The target is the respiratory nitrate reductase delta chain from Bacillaceae, or possibly one domain of it. Its site spans several helices, where glutamates lie among hydrophobic side chains, and a neighbouring loop.

Target sequence: MHQTEIYQLISILFQYPDEELLTILPELQVEVDNFQDAKIQAPLSQFLHVLAETPEDQLIEHYIEHFDFGRTTNLYVTYFNSGEARERGIELLKLKEFYKEHGFAITDNELPDYLPLMLEFCGNVPIHVSNDLLQNHYGSILEIRNKLHENQSYYAQLLDALVALMDRNGI

Starting minibinder, 71 residues: MDKVEKLAERLQELFPAPFNNFQQSERLLAHIAKRKIDETKDPEEKKKYEKRYEEIAKKLIKIAEKILKEQ

Here is the predicted structure of the unmutated complex.
Amino acid sequence: MHQTEIYQLISILFQYPDEELLTILPELQVEVDNFQDAKIQAPLSQFLHVLAETPEDQLIEHYIEHFDFGRTTNLYVTYFNSGEARERGIELLKLKEFYKEHGFAITDNELPDYLPLMLEFCGNVPIHVSNDLLQNHYGSILEIRNKLHENQSYYAQLLDALVALMDRNGI
Amino acid sequence: MDKVEKLAERLQELFPAPFNNFQQSERLLAHIAKRKIDETKDPEEKKKYEKRYEEIAKKLIKIAEKILKEQ
């Protein structure tokens, strides 16, 4: 499994745990098991095991608790900057422009700092473009990972894998 | 040839921009299968990945064409 595929994998694993996602888990497990970096492979493999072995209603309940109604965990990387709404608005416009410069326009349905969207972008561009984007948000990504661990969410394992990949790339 | 390349061209026409979260899981699996076709030397293993790619690509094309028809 190549590292751009790992960005895409992490992006799709943050999706709502519906039947479409759960049906493909065996194929994803095979691909993860072939990855040769244990710091990335181990947390991804463990997350896939949680999805495969947990009843679907419990997976959905966990997702809603941590992402839909909680203020303690969110996946928007500019949210952890100061409470300055104007400054966040500027950061969001910069991200939109960055995506556009690389041939990607996002829909208005999602803010450009939504981490799964950023990782979808990273999975579809050359590695040096991904590094340019992610290095600017390394601190915020660490805060998201720390928050997921504090909240005892198994989604923290996805961030453990992401941070390990970013560290491997010299970010 | 061939069939995989024709399907890949059709997918590129239907999904020119990756930013829509549309069928992202299937698109990842198709990408992996296509990479394995390109990297595999054993003809029998290559056929396995070609068959898998064809299955996923046809599903994606059918879904995308249905959505365009409903526009």

All structures and effects on binding described here are computational predictions, not measurements. At the start, the binder's second helix rests Leu28 against target Glu5, Gln8, Leu9 and Ile12, while the loop before it reaches target Phe104. Binder Arg27, Arg35, Lys36 and Arg52 form salt bridges with target Glu120, Glu5, Glu31 and Glu27, respectively.

The first variant, Pro16Phe, replaces a binder loop proline that has no steady target contact. After this swap, the complex is predicted to hold about as well as before. Phe16 lies against target Gly103, apparently adding little, and the swap is not kept.

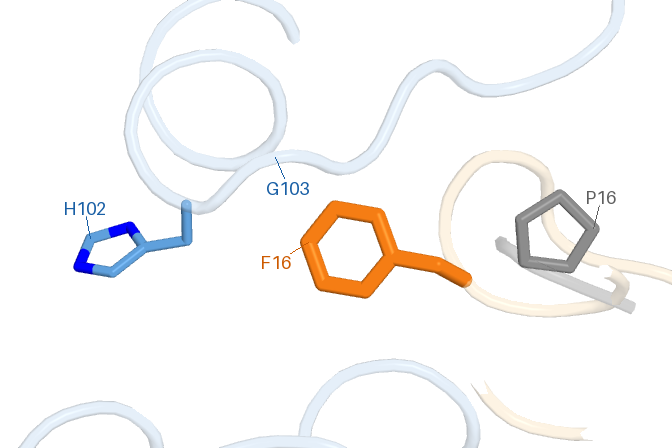
Pro16Phe beside target His102 and Gly103, with the old side chain gray, the new one orange and target residues blue. Only one of the repeated predictions is pictured each time, with dashes for its possible hydrogen bonds; the text follows the consensus of the predictions, so the two can differ.

Pro18Gly removes a ring in the same loop that rests on target Phe104 and Asn124. The swap makes no real difference to modelled binding. Gly18 only grazes target Gly103, Phe104 and Ala105, which suggests that the proline's contacts are dispensable. The starting design stays.

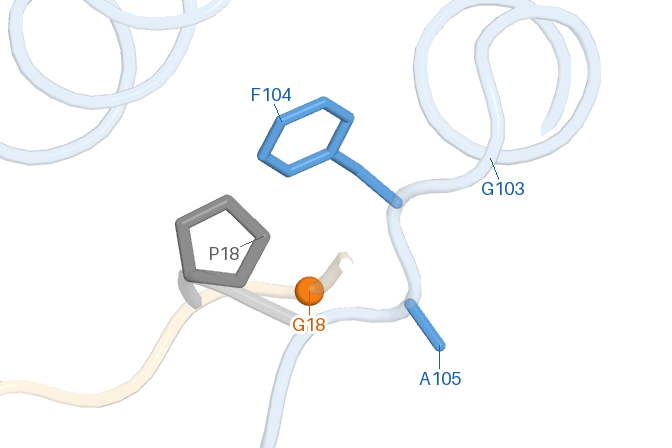
Pro18Gly near target Gly103, Phe104 and Ala105, with the old binder laid onto the new pose.

Arg52Val, in the binder's third helix, replaces the partner of target Glu27. With it, computed binding comes out far weaker than for the best design so far. Val52 makes no lasting contact, probably because a short, neutral side chain can neither reach nor pair with the carboxylate.

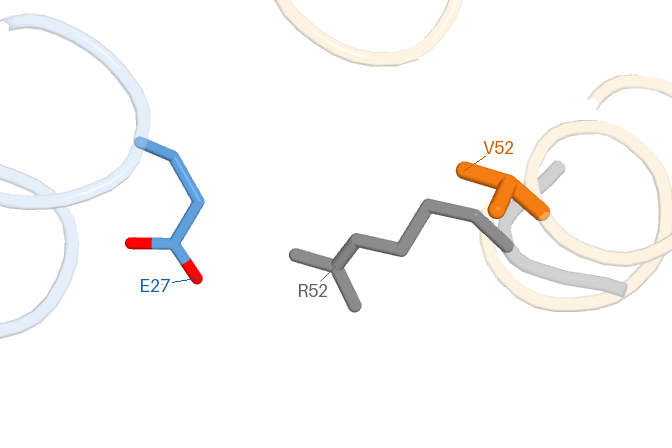
Arg52Val with target Glu27.

Pro16Phe/Phe22Glu alters the loop and second helix at two positions lacking steady target contacts. Predicted affinity goes up sharply, and this variant becomes the best design so far. Phe16 meets target Ala105, and Glu22 lies against target Glu20 despite their like charges. The pose shifts: binder Phe15 settles on target Phe104, Phe121 and Asn124, while binder Gln24 loses its hydrogen bonds to target Ser11 and Gln15. The new aromatic packing may outweigh those costs.

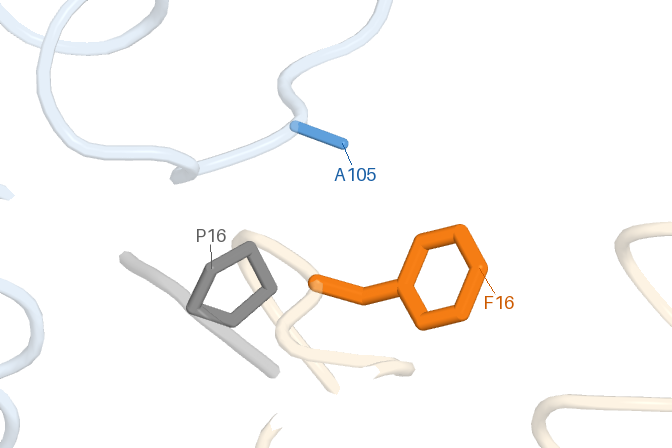
Pro16Phe by target Ala105, with the old binder laid onto the new pose.

Phe16Pro takes the ring off target Ala105 while retaining binder Glu22. Owing to this reversal, the modelled complex weakens. Pro16 finds no steady partner, the pose moves again, and binder Phe15 loses its new packing. Since Phe16 alone does little in the starting design, it seems to help in concert with Glu22.

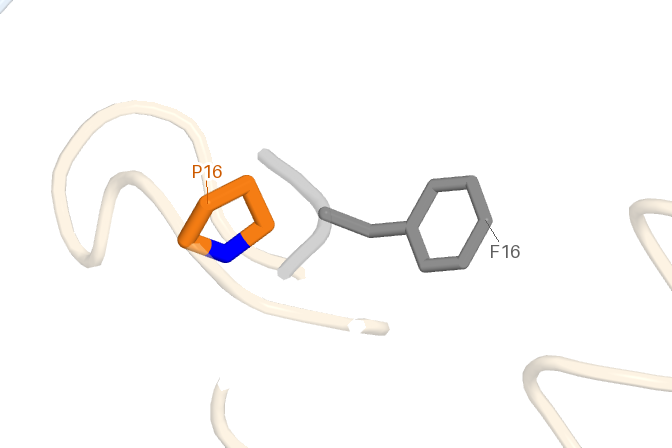
Phe16Pro, with the old binder laid onto the new pose and no target residue near enough to draw.

Gln12Tyr changes a residue in the binder's first helix that only brushes target Asn124. The swap leaves expected binding much the same and is not kept. Tyr12 just reaches target His102, so neither side chain appears to contribute much in this setting.

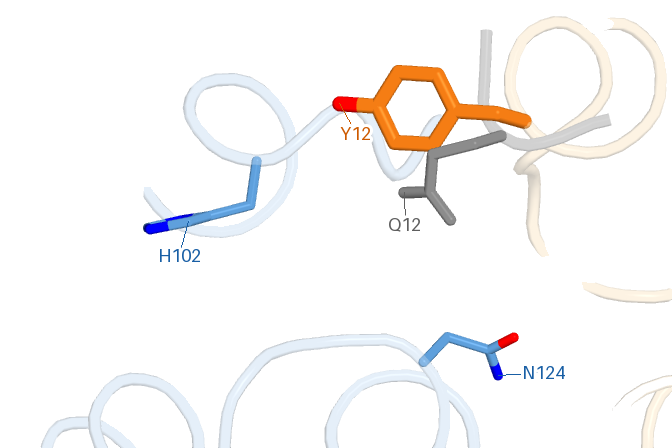
Gln12Tyr with target His102 and Asn124.

Pro18Gly now returns in the shifted pose, where the proline only skims target Glu110. With it, predicted binding comes out stronger, and the swap is carried forward alongside Pro16Phe/Phe22Glu. Gly18 is just as marginal a contact, but binder Ala17 now rests on target Glu110. Glycine's flexibility may let the loop settle in a way the original pose does not reward.

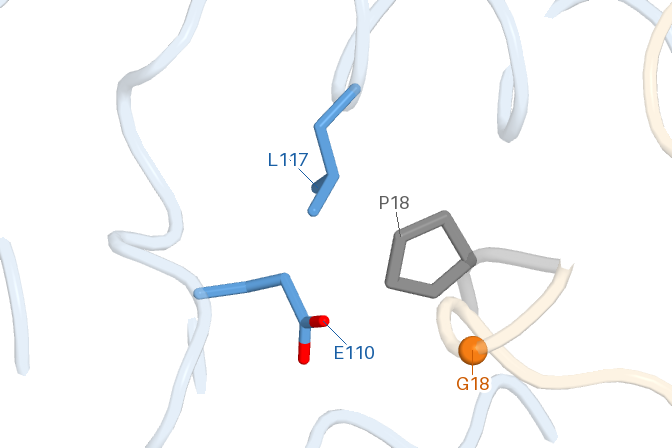
Pro18Gly with target Glu110 and Leu117.

Gln12Tyr/Arg35Asn replaces a glutamine that now hydrogen-bonds to the backbone of target Asn124, and a second-helix arginine bridging target Glu5 and Glu31. Predicted affinity falls steeply. Tyr12 has no steady contact, Asn35 hydrogen-bonds to target His2 and Glu5, and binder Phe15 leaves target Phe104 and Phe121. The lost salt bridges may matter, but this variant cannot separate the two swaps.

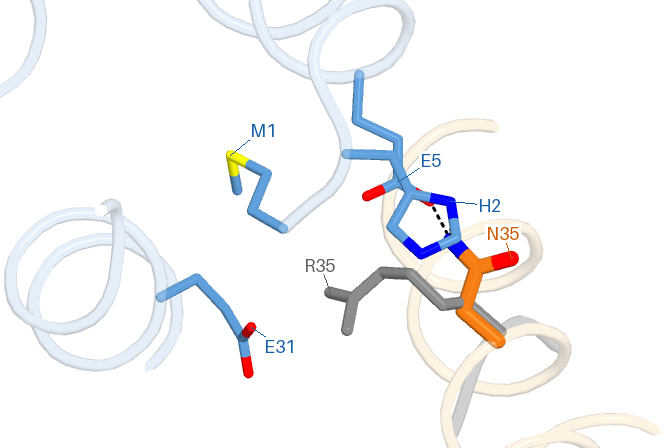
Arg35Asn with target Met1, His2, Glu5 and Glu31.

Ala17Leu/Arg35Asn removes the same arginine and enlarges a loop alanine that sits among target Phe104, Ile106, Glu110 and Leu117, its backbone bonded to target Ala105. Owing to the pair, the computed complex weakens greatly. Leu17 extends to target Tyr99, Glu120 and Phe121, and Asn35 hydrogen-bonds to target Glu5. Binder Phe15, however, loses target Phe121, Val125 and its backbone bond to Ala105, suggesting a crowded loop.

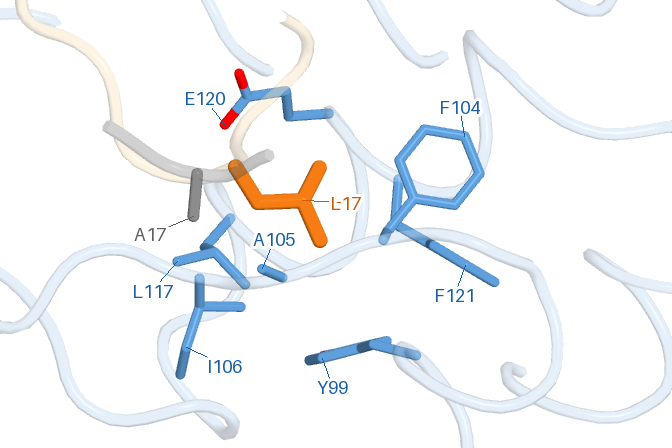
Ala17Leu among target Tyr99, Phe104, Ile106, Leu117 and Phe121.

Phe15Ser/Arg35Asn again removes the arginine, along with the loop ring that contacts target Phe104, Phe121, Asn124 and Val125. Together the swaps make the design bind worse in the prediction. Ser15 retains only target Asn124, and Asn35 bonds to target His2. Binder Phe16 moves onto target Phe104 and Phe121, perhaps compensating in part, while binder Ala17 loses its backbone bond to target Ala105.

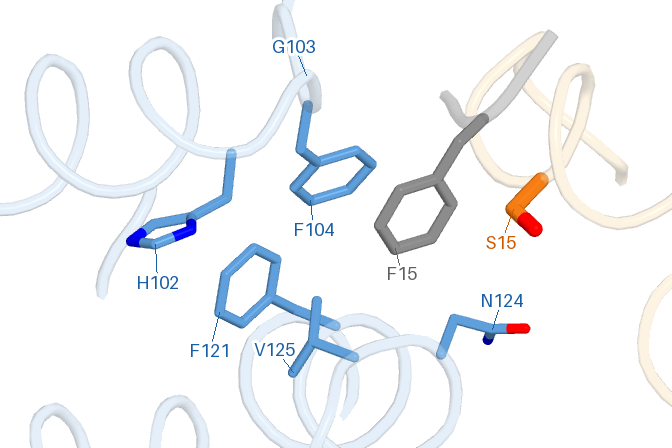
Phe15Ser with target Phe104, Phe121, Asn124 and Val125.

Ala17Leu alone replaces the small side chain beside target Phe104, Ile106 and Leu117. With it, modelled binding comes out far weaker, even though binder Arg35 is intact. Leu17 again reaches target Tyr99 and Phe121, and binder Phe15 again loses its hold on target Phe121 and Ala105. Leucine probably gains its hydrophobic contacts at the expense of the loop's overall fit.

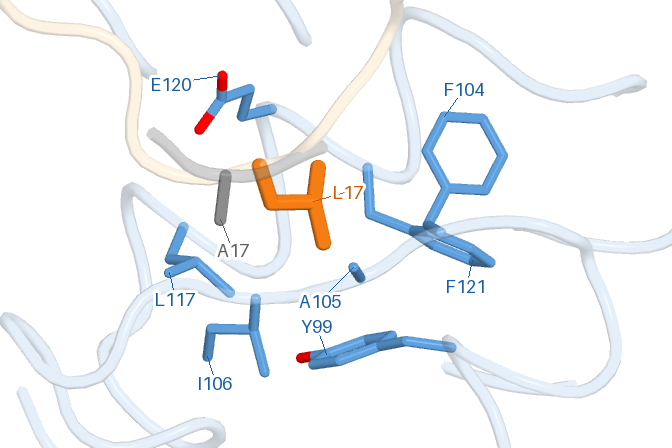
Ala17Leu with target Tyr99, Phe104, Ala105, Leu117 and Phe121.

Phe15Tyr/Arg27Ile adds a hydroxyl to the ring lying on target Phe104 and Phe121, and removes the second helix's salt bridge to target Glu120. Predicted affinity goes down. Tyr15 hydrogen-bonds to target Glu120 and Asn124 but leaves Phe121 and Val125, while Ile27 scarcely reaches target Gln8 and Asn124. Either the lost charge pair or the reduced hydrophobic packing could be responsible.

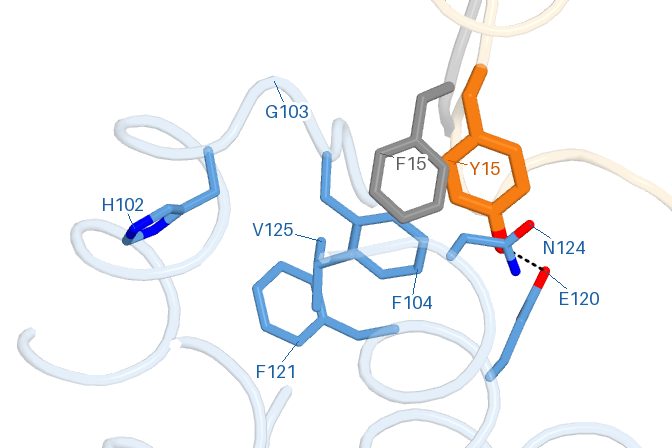
Phe15Tyr with target Phe104, Glu120, Phe121 and Asn124.

Gln12Tyr/Asn21Leu replaces the glutamine bonded to target Asn124 and a second-helix asparagine that contacts target Gln15 through packing and a backbone hydrogen bond. Owing to these swaps, the complex is expected to weaken. Tyr12 only grazes target Asn124, and Leu21 lies among target Glu110, Tyr114, Pro116, Leu117 and Glu120. This new packing apparently fails to offset changes such as binder Phe15 parting from target Ala105 and Phe121.

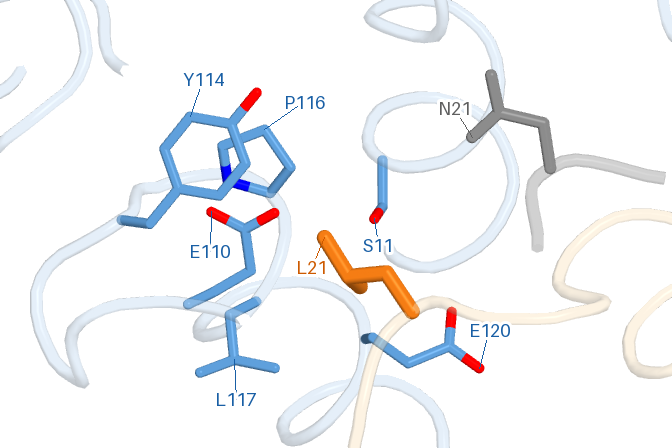
Asn21Leu with target Glu110, Tyr114, Pro116, Leu117 and Glu120, the old binder laid onto the new pose.

Gln12Tyr by itself removes the amide bonded to the backbone of target Asn124. The swap makes computed binding far worse. Tyr12 has no steady partner, and binder Phe15 loses target Phe104, Ala105 and Phe121. The same swap is neutral when Gln12 lacks this hydrogen bond, so the bond may help hold the present loop arrangement. This swap alone could also account for the steep fall with Gln12Tyr/Arg35Asn.

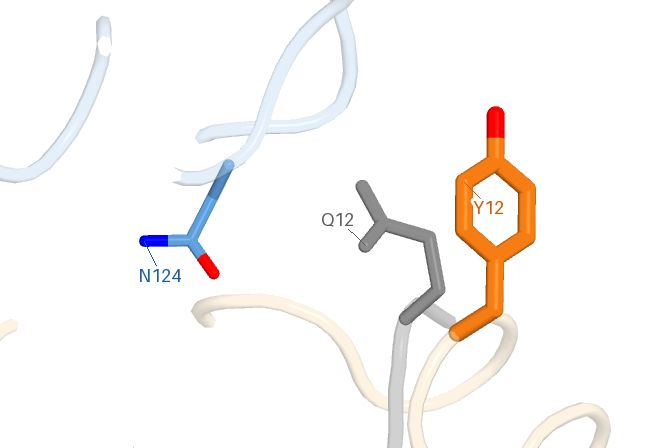
Gln12Tyr with target Asn124.

Arg52Lys exchanges the partner of target Glu27 for another basic residue. With it, predicted binding comes out about equal to the best design so far, which is retained. Lys52 preserves the salt bridge. Set beside valine, this suggests that the position needs a positive charge with enough reach.

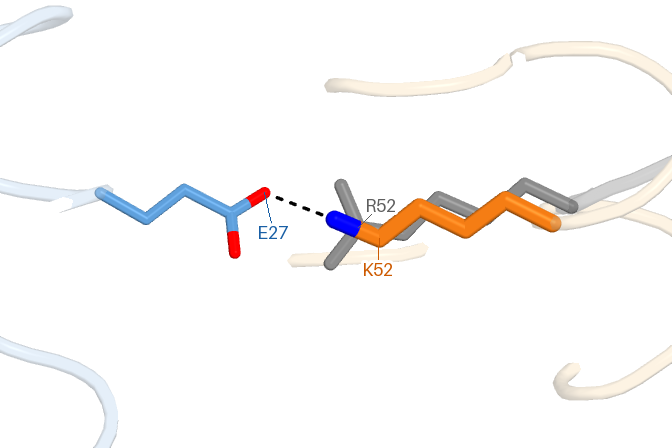
Arg52Lys with target Glu27.

Ser25Ile replaces a second-helix serine that hydrogen-bonds to target Gln15. Predicted affinity drops. Ile25 nestles against target Ile12, Glu20 and Ile24, but the serine's bond is gone, as are those from binder Gln12 to target Asn124 and binder Phe15 to target Ala105. The added bulk may conflict with how the Phe15-bearing loop sits.

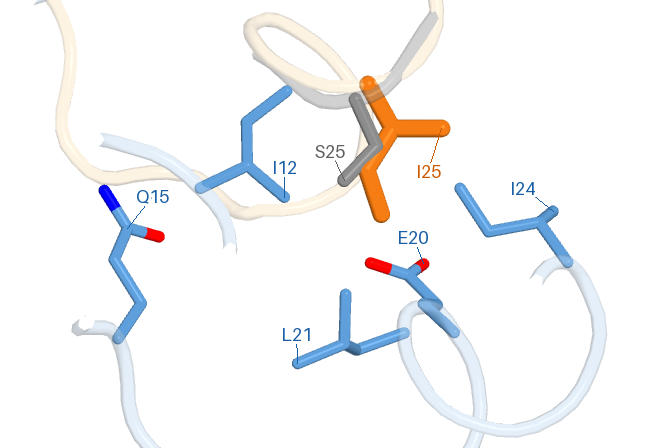
Ser25Ile with target Ile12, Gln15, Glu20, Leu21 and Ile24.

Phe15Ser/Ser25Ile removes both the ring on target Phe104 and Phe121 and the hydroxyl bonded to target Gln15. After both swaps, the modelled complex stays about as stable as before, and the pair is not adopted. Ser15 hardly meets the target, whereas Ile25 contacts target Ile12, Gln15, Glu20, Leu21 and Ile24. Because Ile25 alone is harmful, the smaller residue at position 15 may free the helix to pack more fully.

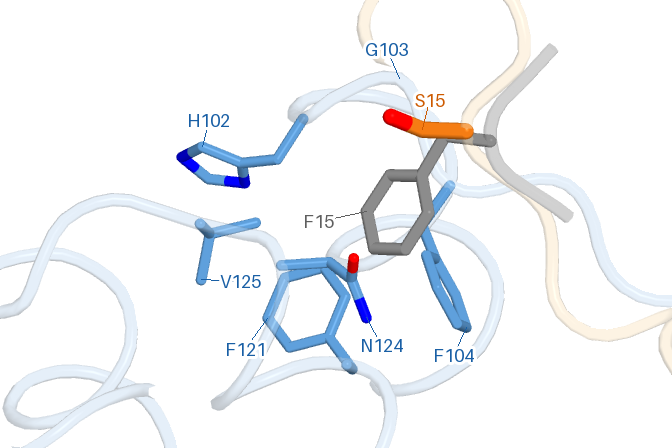
Phe15Ser with target Gly103, Phe104, Phe121 and Asn124.

Phe16Pro/His31Phe replaces the ring on target Ala105 and a second-helix histidine that hydrogen-bonds to target Gln8 and Asn124. The pair is predicted to make the design bind far worse. Pro16 has no steady contact, Phe31 leans on target Glu5, and the pose shifts, drawing binder Phe15 off target Phe104. Proline is already unfavourable in the earlier reversal, and losing the histidine's bonds may add to the cost.

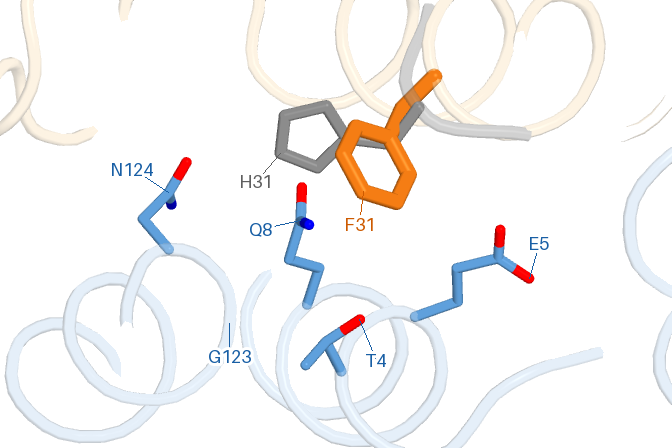
His31Phe with target Glu5, Gln8 and Asn124.

The best design overall is Pro16Phe/Pro18Gly/Phe22Glu, which has a confidently modelled interface and far stronger predicted binding than the start.

Final sequence: MDKVEKLAERLQELFFAGFNNEQQSERLLAHIAKRKIDETKDPEEKKKYEKRYEEIAKKLIKIAEKILKEQ

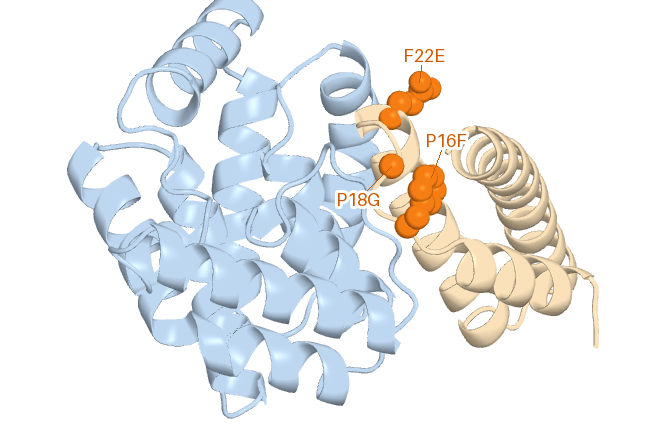
The whole final complex, with the target pale blue, the binder pale orange and side chains that differ from the start as orange spheres.

Against this target, the predictions favor a binder loop fitted to the hydrophobic patch around target Phe104 and Phe121. Binder Phe15 supplies the aromatic packing, a small Ala17 leaves it room, and both pair their backbones with target Ala105. This arrangement appears with Phe16 and Glu22 together, and gains further from a flexible Gly18. Around it, the favored design keeps hydrogen bonds from binder Gln12 to target Asn124, Ser25 to target Gln15, and His31 to target Gln8 and Asn124, with Leu28 resting on the target's first helix.

The predictions also favor long, basic side chains facing the target's glutamates. The evidence is clearest at binder position 52, where arginine or lysine serves, since Arg27 and Arg35 are changed only alongside other swaps and Lys36 is untested. Once the loop is seated, the swaps to avoid in the binder are tyrosine at 12, proline at 16, leucine at 17, and isoleucine at 25 while Phe15 is present. Larger hydrophobic side chains can add local contacts yet lower predicted affinity, apparently by disturbing that loop.